# Recognizing a Helix and Its Neighboring Loops on a Bacterial Integrase

The chosen site on this bacterial site-specific integrase posed a mixed chemical problem. Exposed backbone and a run of aspartates called for polar partners, while a nearby helix face and a proline-containing loop offered mostly nonpolar surface. A 64-residue minibinder had to accommodate both at once. The structures and binding effects described here all came from computation, not experiment.

Target sequence: MPARSGRRRFGRVRKLPSGRWQARYPGPDGRDRAAPSTFATKTDAARFLAAVEVDMGRGVWLDPLRSGVTLREYSQAWLAERTVRGRRLAVRTRETYQHSLDRWVLPTLGSLPLDRITPAAVRRWHAETSAATGPTATRQAYALLHAVLATAVADDALPRNPCRITGAGQARSDERPLLDLDQVQHLSANMPENLRGFVELAFWAHLRLGELLALRIGDIDMDDGTVTVQRQVVETNAGPVESPPKAGSQRVVHLPPQGVSALAAHLKTRSPALPTARLFVRRDGRALRAHHVHAAWSTSRRAAGLPDVHLHDLRHAGLTLAAQSGATLAEVMRRAGHSSSRAAMIYQHAAEQRDAEVAACLGQLAAGTTPNRTGT

Starting binder: MSPEELRRVKRDYLVSQIRMLGSMLREARASGAPPERIEAIRAQLAKYLRTLRENHGEEMDVEL

In silico complex, binder last:
């Protein structure tokens, strides 16, 4: 039977003057493609075309015009042509992406052809980058690499995206594990002695870094167990500047017995000073700056086995614990110095029983019994 | 920290601050500081003297 069947044939073969055979075929876009080499026999050329046809049917065909380029070459074109919601990237955004690629991605992966970037290569790169910089820069570099390679998949330059590390491109979220009391104690114990109370008050009084730096000896009352928050320190190009707190954030915070104990331990070692002197100073009595605290914190979190914990996480954990103890939203906002209920609602979410407790209290009041406030 | 040690730290803090506030009050009066500042120092000193007496059973001879 004649192969009337021109319907069976995929692509075509041609004998070259050299005596070798050329195979050509239509890509999925209808563009003509050539096999990457010529063949010694017609049968070998036909076998190649059969394999290409099977690959296209299975969705694993790679465009030979694109899969051999390096990540450096591809990412340069990607940045120049990238659109979001039909618009080109802003100049500043493109510059930010170029810096992240040049600094973190391209030095190790840039010379690789796209088809040689494997999931194992991405995992090794991620481990090395994580060791070389902080988690935010690593996460951003990974998200960018993922986006570039996702476009390569859409362009048929890769069959699958090799960026398969679960969660590696996600921004820090409210889902980070909450510090527990043992972890706070370990972080505190690994601080220099003059800064243990600093970490403890960040947790028990929920103070911001600038509020802690601004505390004076006269702001605490040991017998009442209170801390008065009435100023903050802001770092500027000209150095630290004391300022009033944000509107609505001036407050008095009562401490639990653990917080009073931590202050007492600090006062045992703090040199006697005027009520107007800073509560927290360097060991030599000189002014404490934010960078001194961050340096000590970096050492402490590494020693405690918690390298990803920020100072701000102490405040979040303390406010969450306050909400779990049965504090109302208004009470959490007052202790936190928040002007916005939305910020405080994060902490209320951790107290999932709170609405049930309110209902129980309403029922007890209606029945004439004394309501109990509880928290967890 | 033991309850006894905690009480001793609270007491020593009060005594130290009473002495310093007493000194600050004398200096503010001698230098002619604004009446509002003098009253703020005197009020805090009076509070701490009261706290020392009521909570720690002690008195200090400091001029208000």
């Amino acid at each position: 039977m004649p192969a009337r069947s021109g319907r069976r044939r995929f692509g075509r073969v041609r004998k070259l003057p050299s005596g070798r055979w050329q195979a050509r075929y239509p890509g999925p876009d209808g563009r003509d493609r050539a096999a990457p080499s010529t063949f010694a026999t017609k049968t070998d050329a036909a076998r190649f075309l059969a394999a290409v046809e099977v690959d296209m049917g299975r969705g694993v065909w790679l465009d030979p015009l694109r899969s051999g380029v390096t990540l450096r070459e591809y990412s340069q074109a990607w940045l120049a042509e990238r659109t979001v919601r039909g618009r080109r990237l802003a100049v500043r955004t493109r510059e930010t992406y170029q810096h992240s690629l040049d600094r973190w991605v391209l030095p190790t992966l840039g010379s690789l052809p796209l088809d040689r970037i494997t999931p194992a290569a991405v995992r090794r790169w991620h481990a090395e980058t994580s060791a070389a910089t902080g988690p935010t820069a690593t996460r951003q570099a990974y998200a960018l690499l993922h986006a570039v390679l996702a476009t390569a998949v859409a362009d048929d330059a890769l069959p699958r995206n090799p960026c398969r590390i679960t969660g590696a491109g996600q921004a820090r979220s409210d889902e980070r594990p909450l510090l527990d009391l043992d972890q706070v104690q370990h972080l505190s114990a690994n601080m220099p002695e003059n800064l243990r109370g600093f970490v403890e008050l960040a947790f028990w009084a929920h103070l911001r870094l600038g509020e802690l730096l601004a505390l004076r000896i006269g702001d605490i009352d040991m017998d009442d167990g209170t801390v008065t928050v009435q100023r903050q320190v802001v770092e500027t190009n000209a150095g630290p500047v004391e300022s009033p707190p944000k509107a609505g954030s001036q407050r008095v915070v009562h401490l639990p017995p653990q917080g009073v104990s931590a202050l007492a331990a600090h006062l045992k070692t703090r040199s006697p000073a005027l009520p107007t002197a800073r509560l927290f100073v360097r060991r030599d009595g000189r002014a404490l700056r934010a960078h001194h605290v961050h340096a000590a914190w970096s050492t402490s979190r590494r020693a405690a086995g918690l390298p990803d914990v920020h100072l701000h996480d102490l405040r979040h954990a303390g406010l969450t614990l306050a909400a779990q103890s049965g504090a109302t939203l208004a009470e959490v906002m007052r202790r936190a110095g928040h002007s916005s209920s939305r910020a405080a609602m994060i902490y209320q979410h951790a107290a999932e029983q709170r609405d049930a407790e309110v209902a129980a209290c309403l029922g007890q009041l209606a029945a004439g019994t004394t309501p109990n406030r509880t928290g967890t | 920290m033991s309850p006894e040690e905690l009480r001793r730290v609270k007491r020593d803090y009060l005594v130290s601050q009473i002495r310093m506030l007493g000194s600050m009050l004398r200096e503010a009066r001698a230098s002619g500081a604004p009446p509002e500042r003098i009253e703020a120092i005197r009020a805090q000193l009076a509070k701490y003297l009261r706290t020392l007496r009521e909570n720690h059973g002690e008195e200090m001879d400091v001029e208000l």

Below, residues numbered up to 64 belong to the binder and those above 200 to the target. Each step was built on the incumbent, the best design so far, and compared with it.

## Step 1: Tyr13→Asp

Tyr13, in the binder's first helix, hydrogen-bonded to the backbone of Ile217 and Ile220 and rested against Met222 and Leu267. Its replacement by aspartate was predicted to be severely damaging, and no reliable pose emerged. Aspartate probably lacked both the reach for those backbone groups and a ring to cover the nonpolar side chains.

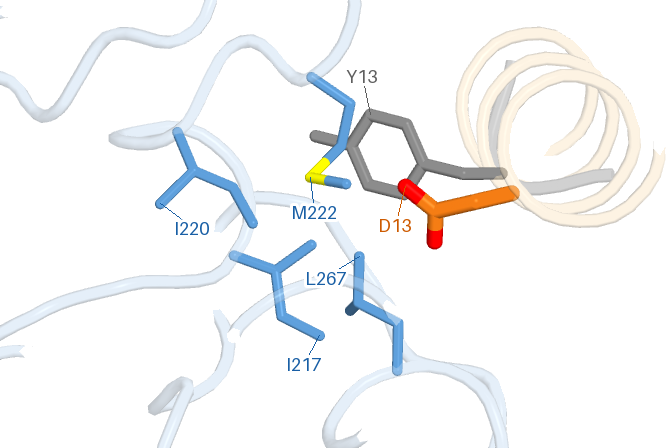
Tyr13→Asp overlaid on the earlier pose, with the old side chain gray, the new one orange, and target residues Ile217, Ile220, Met222 and Leu267 blue. Dashes in these pictures mark polar contacts in a single prediction; the discussion ignores those that don't recur across predictions.

## Step 2: Val9→Leu/Lys47→Gly

Val9 lay against Ala264 and Lys268, while Lys47, in the second helix, formed salt bridges with Asp221 and Asp224. Together the substitutions were predicted to be highly damaging, leaving the binding mode uncertain. Glycine removed a complementary charge and leucine may have crowded the target helix, but their effects could not be separated.

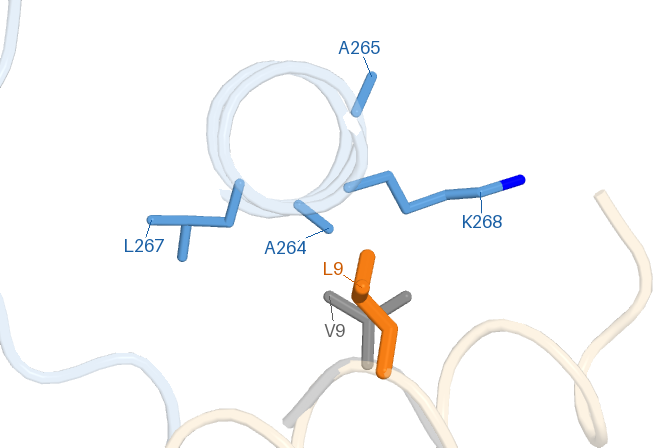
Val9→Leu overlaid on the earlier pose, beside Ala264, Ala265, Leu267 and Lys268.

## Step 3: His56→Tyr

His56, in the second helix, hydrogen-bonded to Asp223. Tyrosine here was predicted to be advantageous, and the variant became the incumbent. Tyr56 kept a hydrogen bond to Asp223 and also packed against it, so the larger ring plausibly added contact without sacrificing the polar interaction.

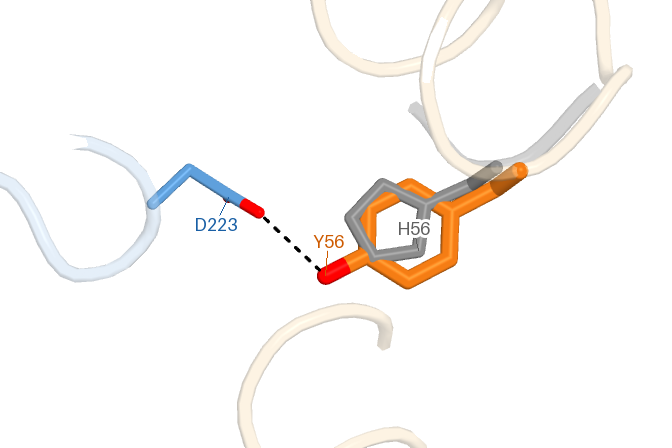
His56→Tyr beside Asp223.

## Step 4: Val9→Ile

Isoleucine added one carbon to the valine that met Ala264 and Lys268. This small change was predicted to be severely damaging. The binder shifted, and Ile9 only grazed Ser261 and Ala264. Leu6 gained contact with Pro257 and Val260, and Lys10 bonded to the Asp223 backbone. However, the Met1–Ala264 contact, the Glu5–Lys268 salt bridge and the Tyr13–Ile217 hydrogen bond disappeared. Position 9 apparently had little spare room.

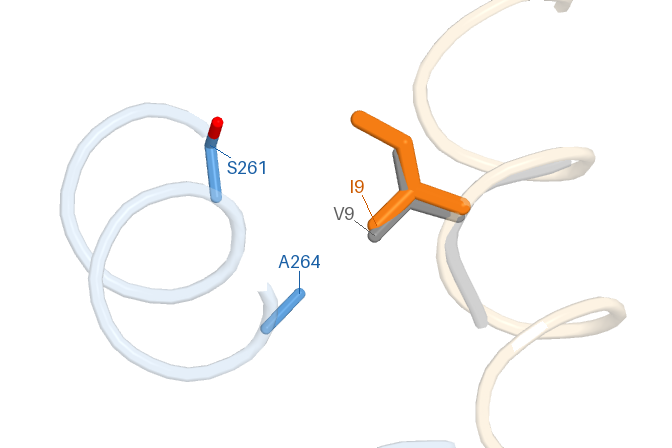
Val9→Ile near Ser261 and Ala264, with the old binder overlaid on the new pose.

## Step 5: Tyr48→Arg

Tyr48, in the second helix, lightly brushed Ile220 and Asp221. Arginine was predicted to be damaging, though less so than the earlier losses. It made similarly faint contact with Gly218 and Ile220 and formed no salt bridge. The contacts did not explain the decline.

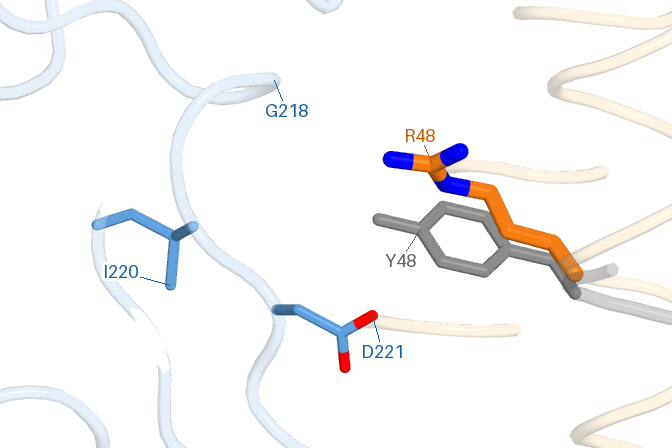
Tyr48→Arg beside Gly218, Ile220 and Asp221.

## Step 6: Tyr48→Phe/Asn55→Phe

Phenylalanine replaced both Tyr48, at the edge of Ile220 and Asp221, and Asn55, which hydrogen-bonded to Asp223. The pair was predicted to be strongly damaging and could not be placed with confidence. Two polar groups had been removed beside an acidic loop, and either loss might have been responsible.

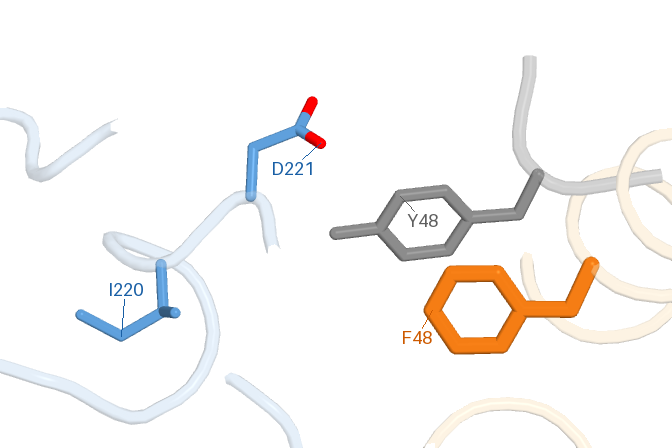
Tyr48→Phe near Ile220 and Asp221.

## Step 7: Lys10→Asp

Lys10, in the first helix, lay against Met222. Reversing its charge was predicted to be severely damaging, with no dependable pose. The likely cost was twofold: a shorter side chain against the methionine and a negative charge near the target's aspartates.

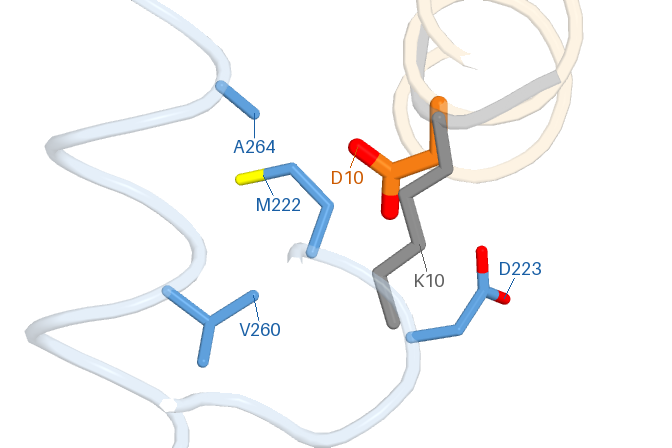
Lys10→Asp overlaid on the earlier pose, near Met222, Asp223, Val260 and Ala264.

## Step 8: Met1→Lys/Thr51→Ile

Met1, at the binder's amino terminus, covered Ala264 and Ala265, and Thr51, in the second helix, touched Asp223. The double substitution was predicted to be highly damaging, and the arrangement of the complex became uncertain. Either change could have been a mismatch, since one brought charge toward nonpolar surface and the other put hydrocarbon beside a carboxylate.

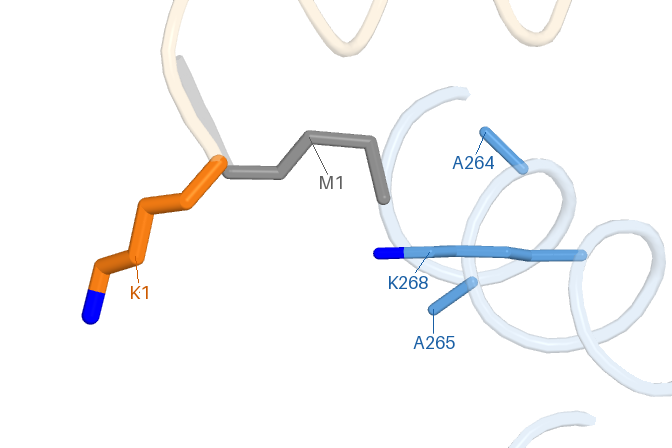
Met1→Lys overlaid on the earlier pose, beside Ala264, Ala265 and Lys268.

## Step 9: Ser2→Arg/Gln44→Lys

Neither Ser2, near the amino terminus, nor Gln44, in the second helix, had a persistent target contact. Changing both was predicted to be advantageous, and they joined Tyr56 in the new incumbent. Lys44 hydrogen-bonded to the Gly218 backbone, while Arg2 still had no steady partner. The new bond or the added positive charge may have helped, but neither substitution was tested alone.

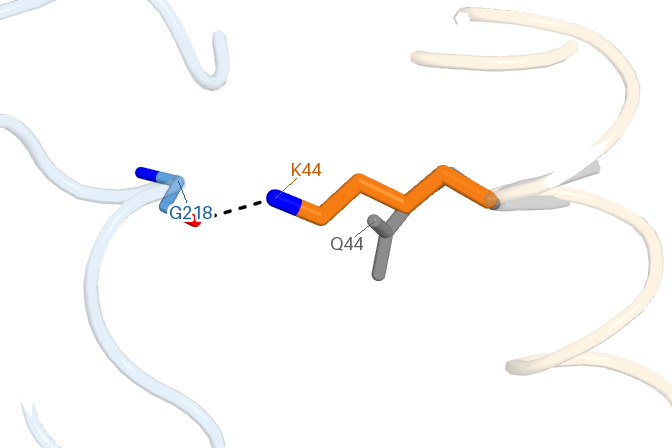
Gln44→Lys beside Gly218.

## Step 10: Val9→Ile/Tyr13→Asp

Val9 still met Ala264 and Lys268. Tyr13 bonded to the Ile217 and Ile220 backbone and packed against Ile217, Met222 and Leu267. Replacing both was predicted to be severely damaging and gave no credible pose. Each substitution had been costly alone, and the intervening gains evidently could not offset the pair.

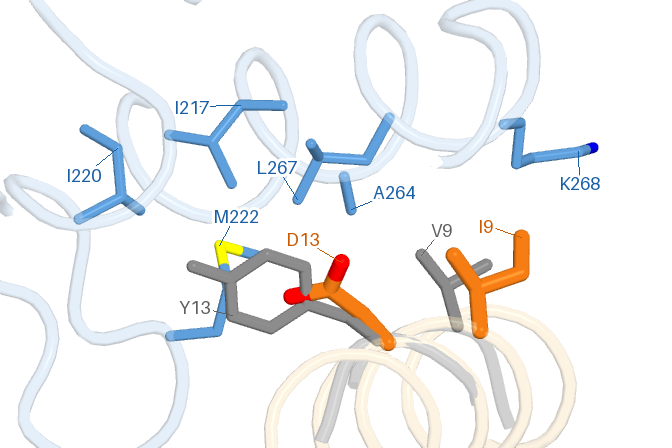
Val9→Ile/Tyr13→Asp overlaid on the earlier pose, among Ile217, Ile220, Met222, Ala264, Leu267 and Lys268.

## Step 11: Met1→Phe/Lys10→Ile

Nonpolar side chains replaced Met1, over Ala264 and Ala265, and Lys10, against Met222. The result was predicted to be strongly damaging. Phe1 kept both alanine contacts and reached Lys268, and Ile10 still touched Met222, but the pose moved. The bulkier ring or the lost charge may have disturbed the fit.

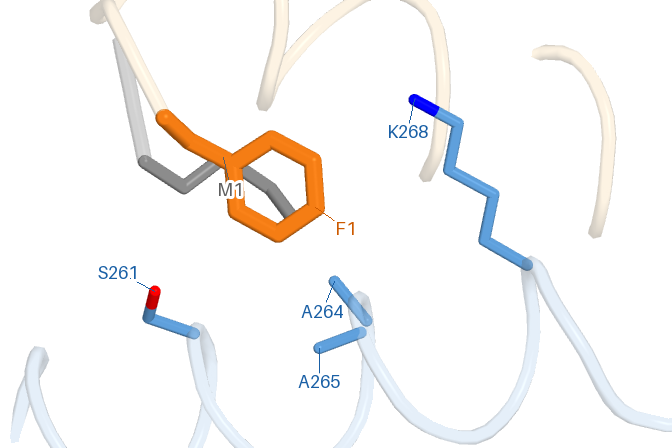
Met1→Phe near Ser261, Ala264, Ala265 and Lys268.

## Step 12: Tyr48→Lys/Tyr56→Met

In this incumbent, Tyr48 hydrogen-bonded to the Ile220 backbone, and Tyr56 both bonded to and packed against Asp223. Exchanging the two tyrosines was predicted to be highly damaging, and no trustworthy pose remained. Flexible chains probably could not reproduce rigidly presented hydroxyls, although each position's share was unknown.

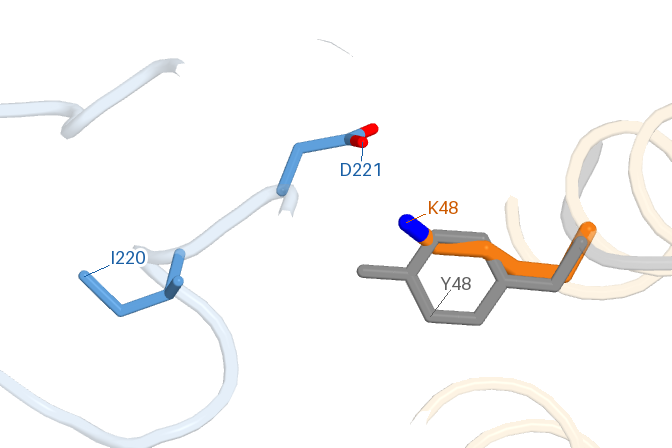
Tyr48→Lys overlaid on the earlier pose, near Ile220 and Asp221.

## Step 13: Leu6→Val/Gln17→Phe

Within the first helix, Leu6 skimmed Val260, Ser261 and Ala264, while Gln17 bonded to the Ala273 backbone and touched Pro275. This combination was predicted to be severely damaging. Val6 packed against Ala264, and Phe17 against Ile217, Gly218 and Pro275, but the Ala273 bond was gone. So were the Leu21–Pro275 and Met24–Leu274 contacts and the Tyr48–Ile220 bond. The ring may have wedged the surfaces apart, though a role for Val6 could not be excluded.

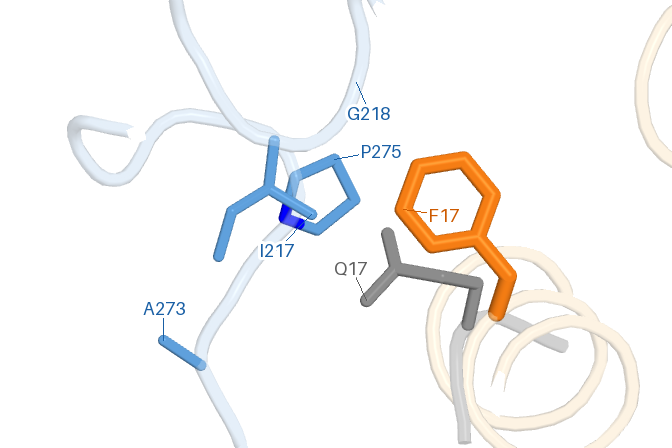
Gln17→Phe among Ile217, Gly218, Ala273 and Pro275.

## Step 14: Lys10→Phe/Lys44→Gln

Lys10 rested on Met222, and Lys44 bonded to the Gly218 backbone. Introducing phenylalanine and restoring the original glutamine was predicted to be strongly damaging, leaving the pose unresolved. The loss of two positive charges near an acidic surface was a plausible cause, but the effect of the reversion was not isolated.

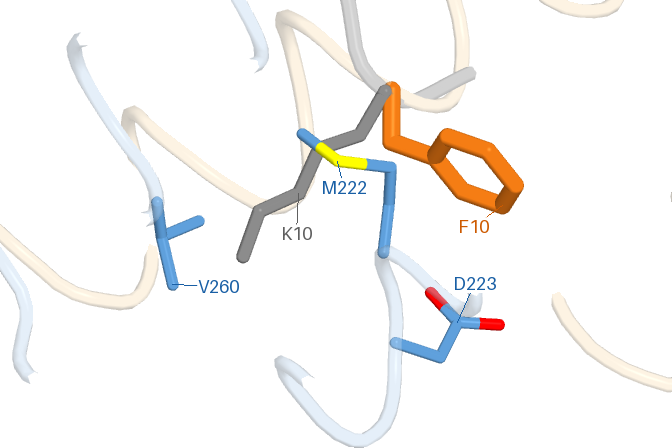
Lys10→Phe near Met222, Asp223 and Val260.

## Step 15: Lys10→Val

Valine alone replaced the lysine against Met222. It was predicted to be severely damaging. Val10 retained that contact, yet Tyr13 lost its bond to Ile217, Tyr48 its bond to Ile220, and Tyr56 its packing on Asp223. As aspartate, isoleucine and phenylalanine had also suggested, this position seemed to need lysine's flexible reach, its charge, or both.

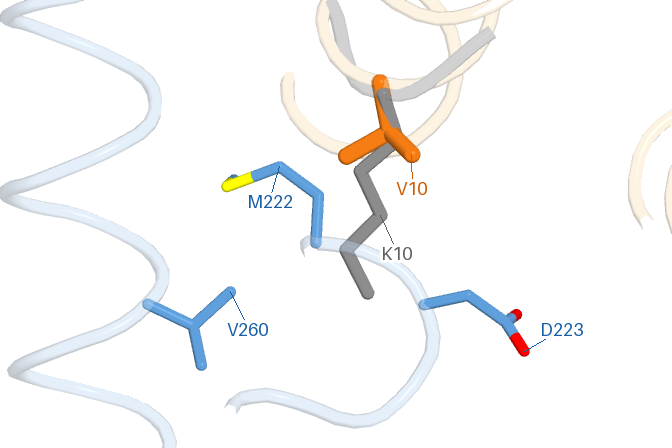
Lys10→Val near Met222, Asp223 and Val260.

## What the site asked of a binder

The best design was the incumbent from step 9, carrying Ser2→Arg/Gln44→Lys/His56→Tyr. It was predicted to be far better than the starting binder, with a confidently modelled interface.

Final binder: MRPEELRRVKRDYLVSQIRMLGSMLREARASGAPPERIEAIRAKLAKYLRTLRENYGEEMDVEL

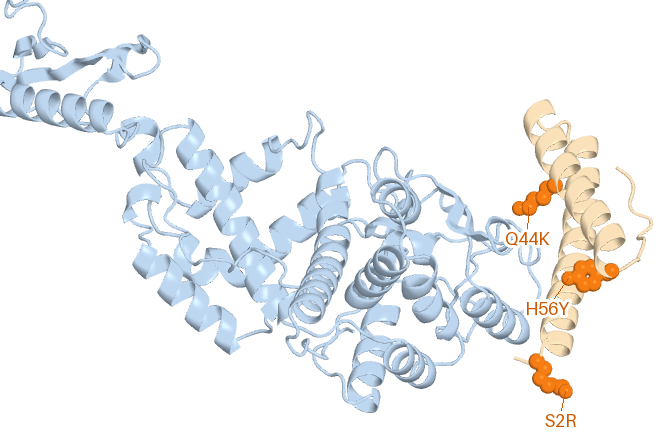
The final complex, with the target pale blue, the binder pale orange, and side chains that differ from the start as orange spheres.

Along the first helix, the predictions favored a compact valine at 9, a lysine at 10, and a tyrosine at 13 that combined backbone hydrogen bonds with nonpolar packing. Met1 and Glu5 engaged the target helix at Ala264, Ala265 and Lys268. Gln17 bonded to the Ala273 backbone, while Met20, Leu21 and Met24 covered the loop from Pro272 to Pro275. Of these supporting residues, none was varied alone.

Along the second helix, the predictions favored positive charge and hydrogen-bond donors facing the stretch from Gly218 to Asp224. Lys44 and Tyr48 met its backbone, Lys47 paired with Asp221 and Asp224, and Thr51, Asn55 and Tyr56 surrounded Asp223. Only the preferences for tyrosine at 48 and 56 rested on single substitutions.

The predictions argued against extra bulk at 9, aspartate at 10 or 13, and trading polar side chains for hydrocarbon near the acidic loop. New local contacts were of little value when they came with a shifted pose or broken hydrogen bonds elsewhere.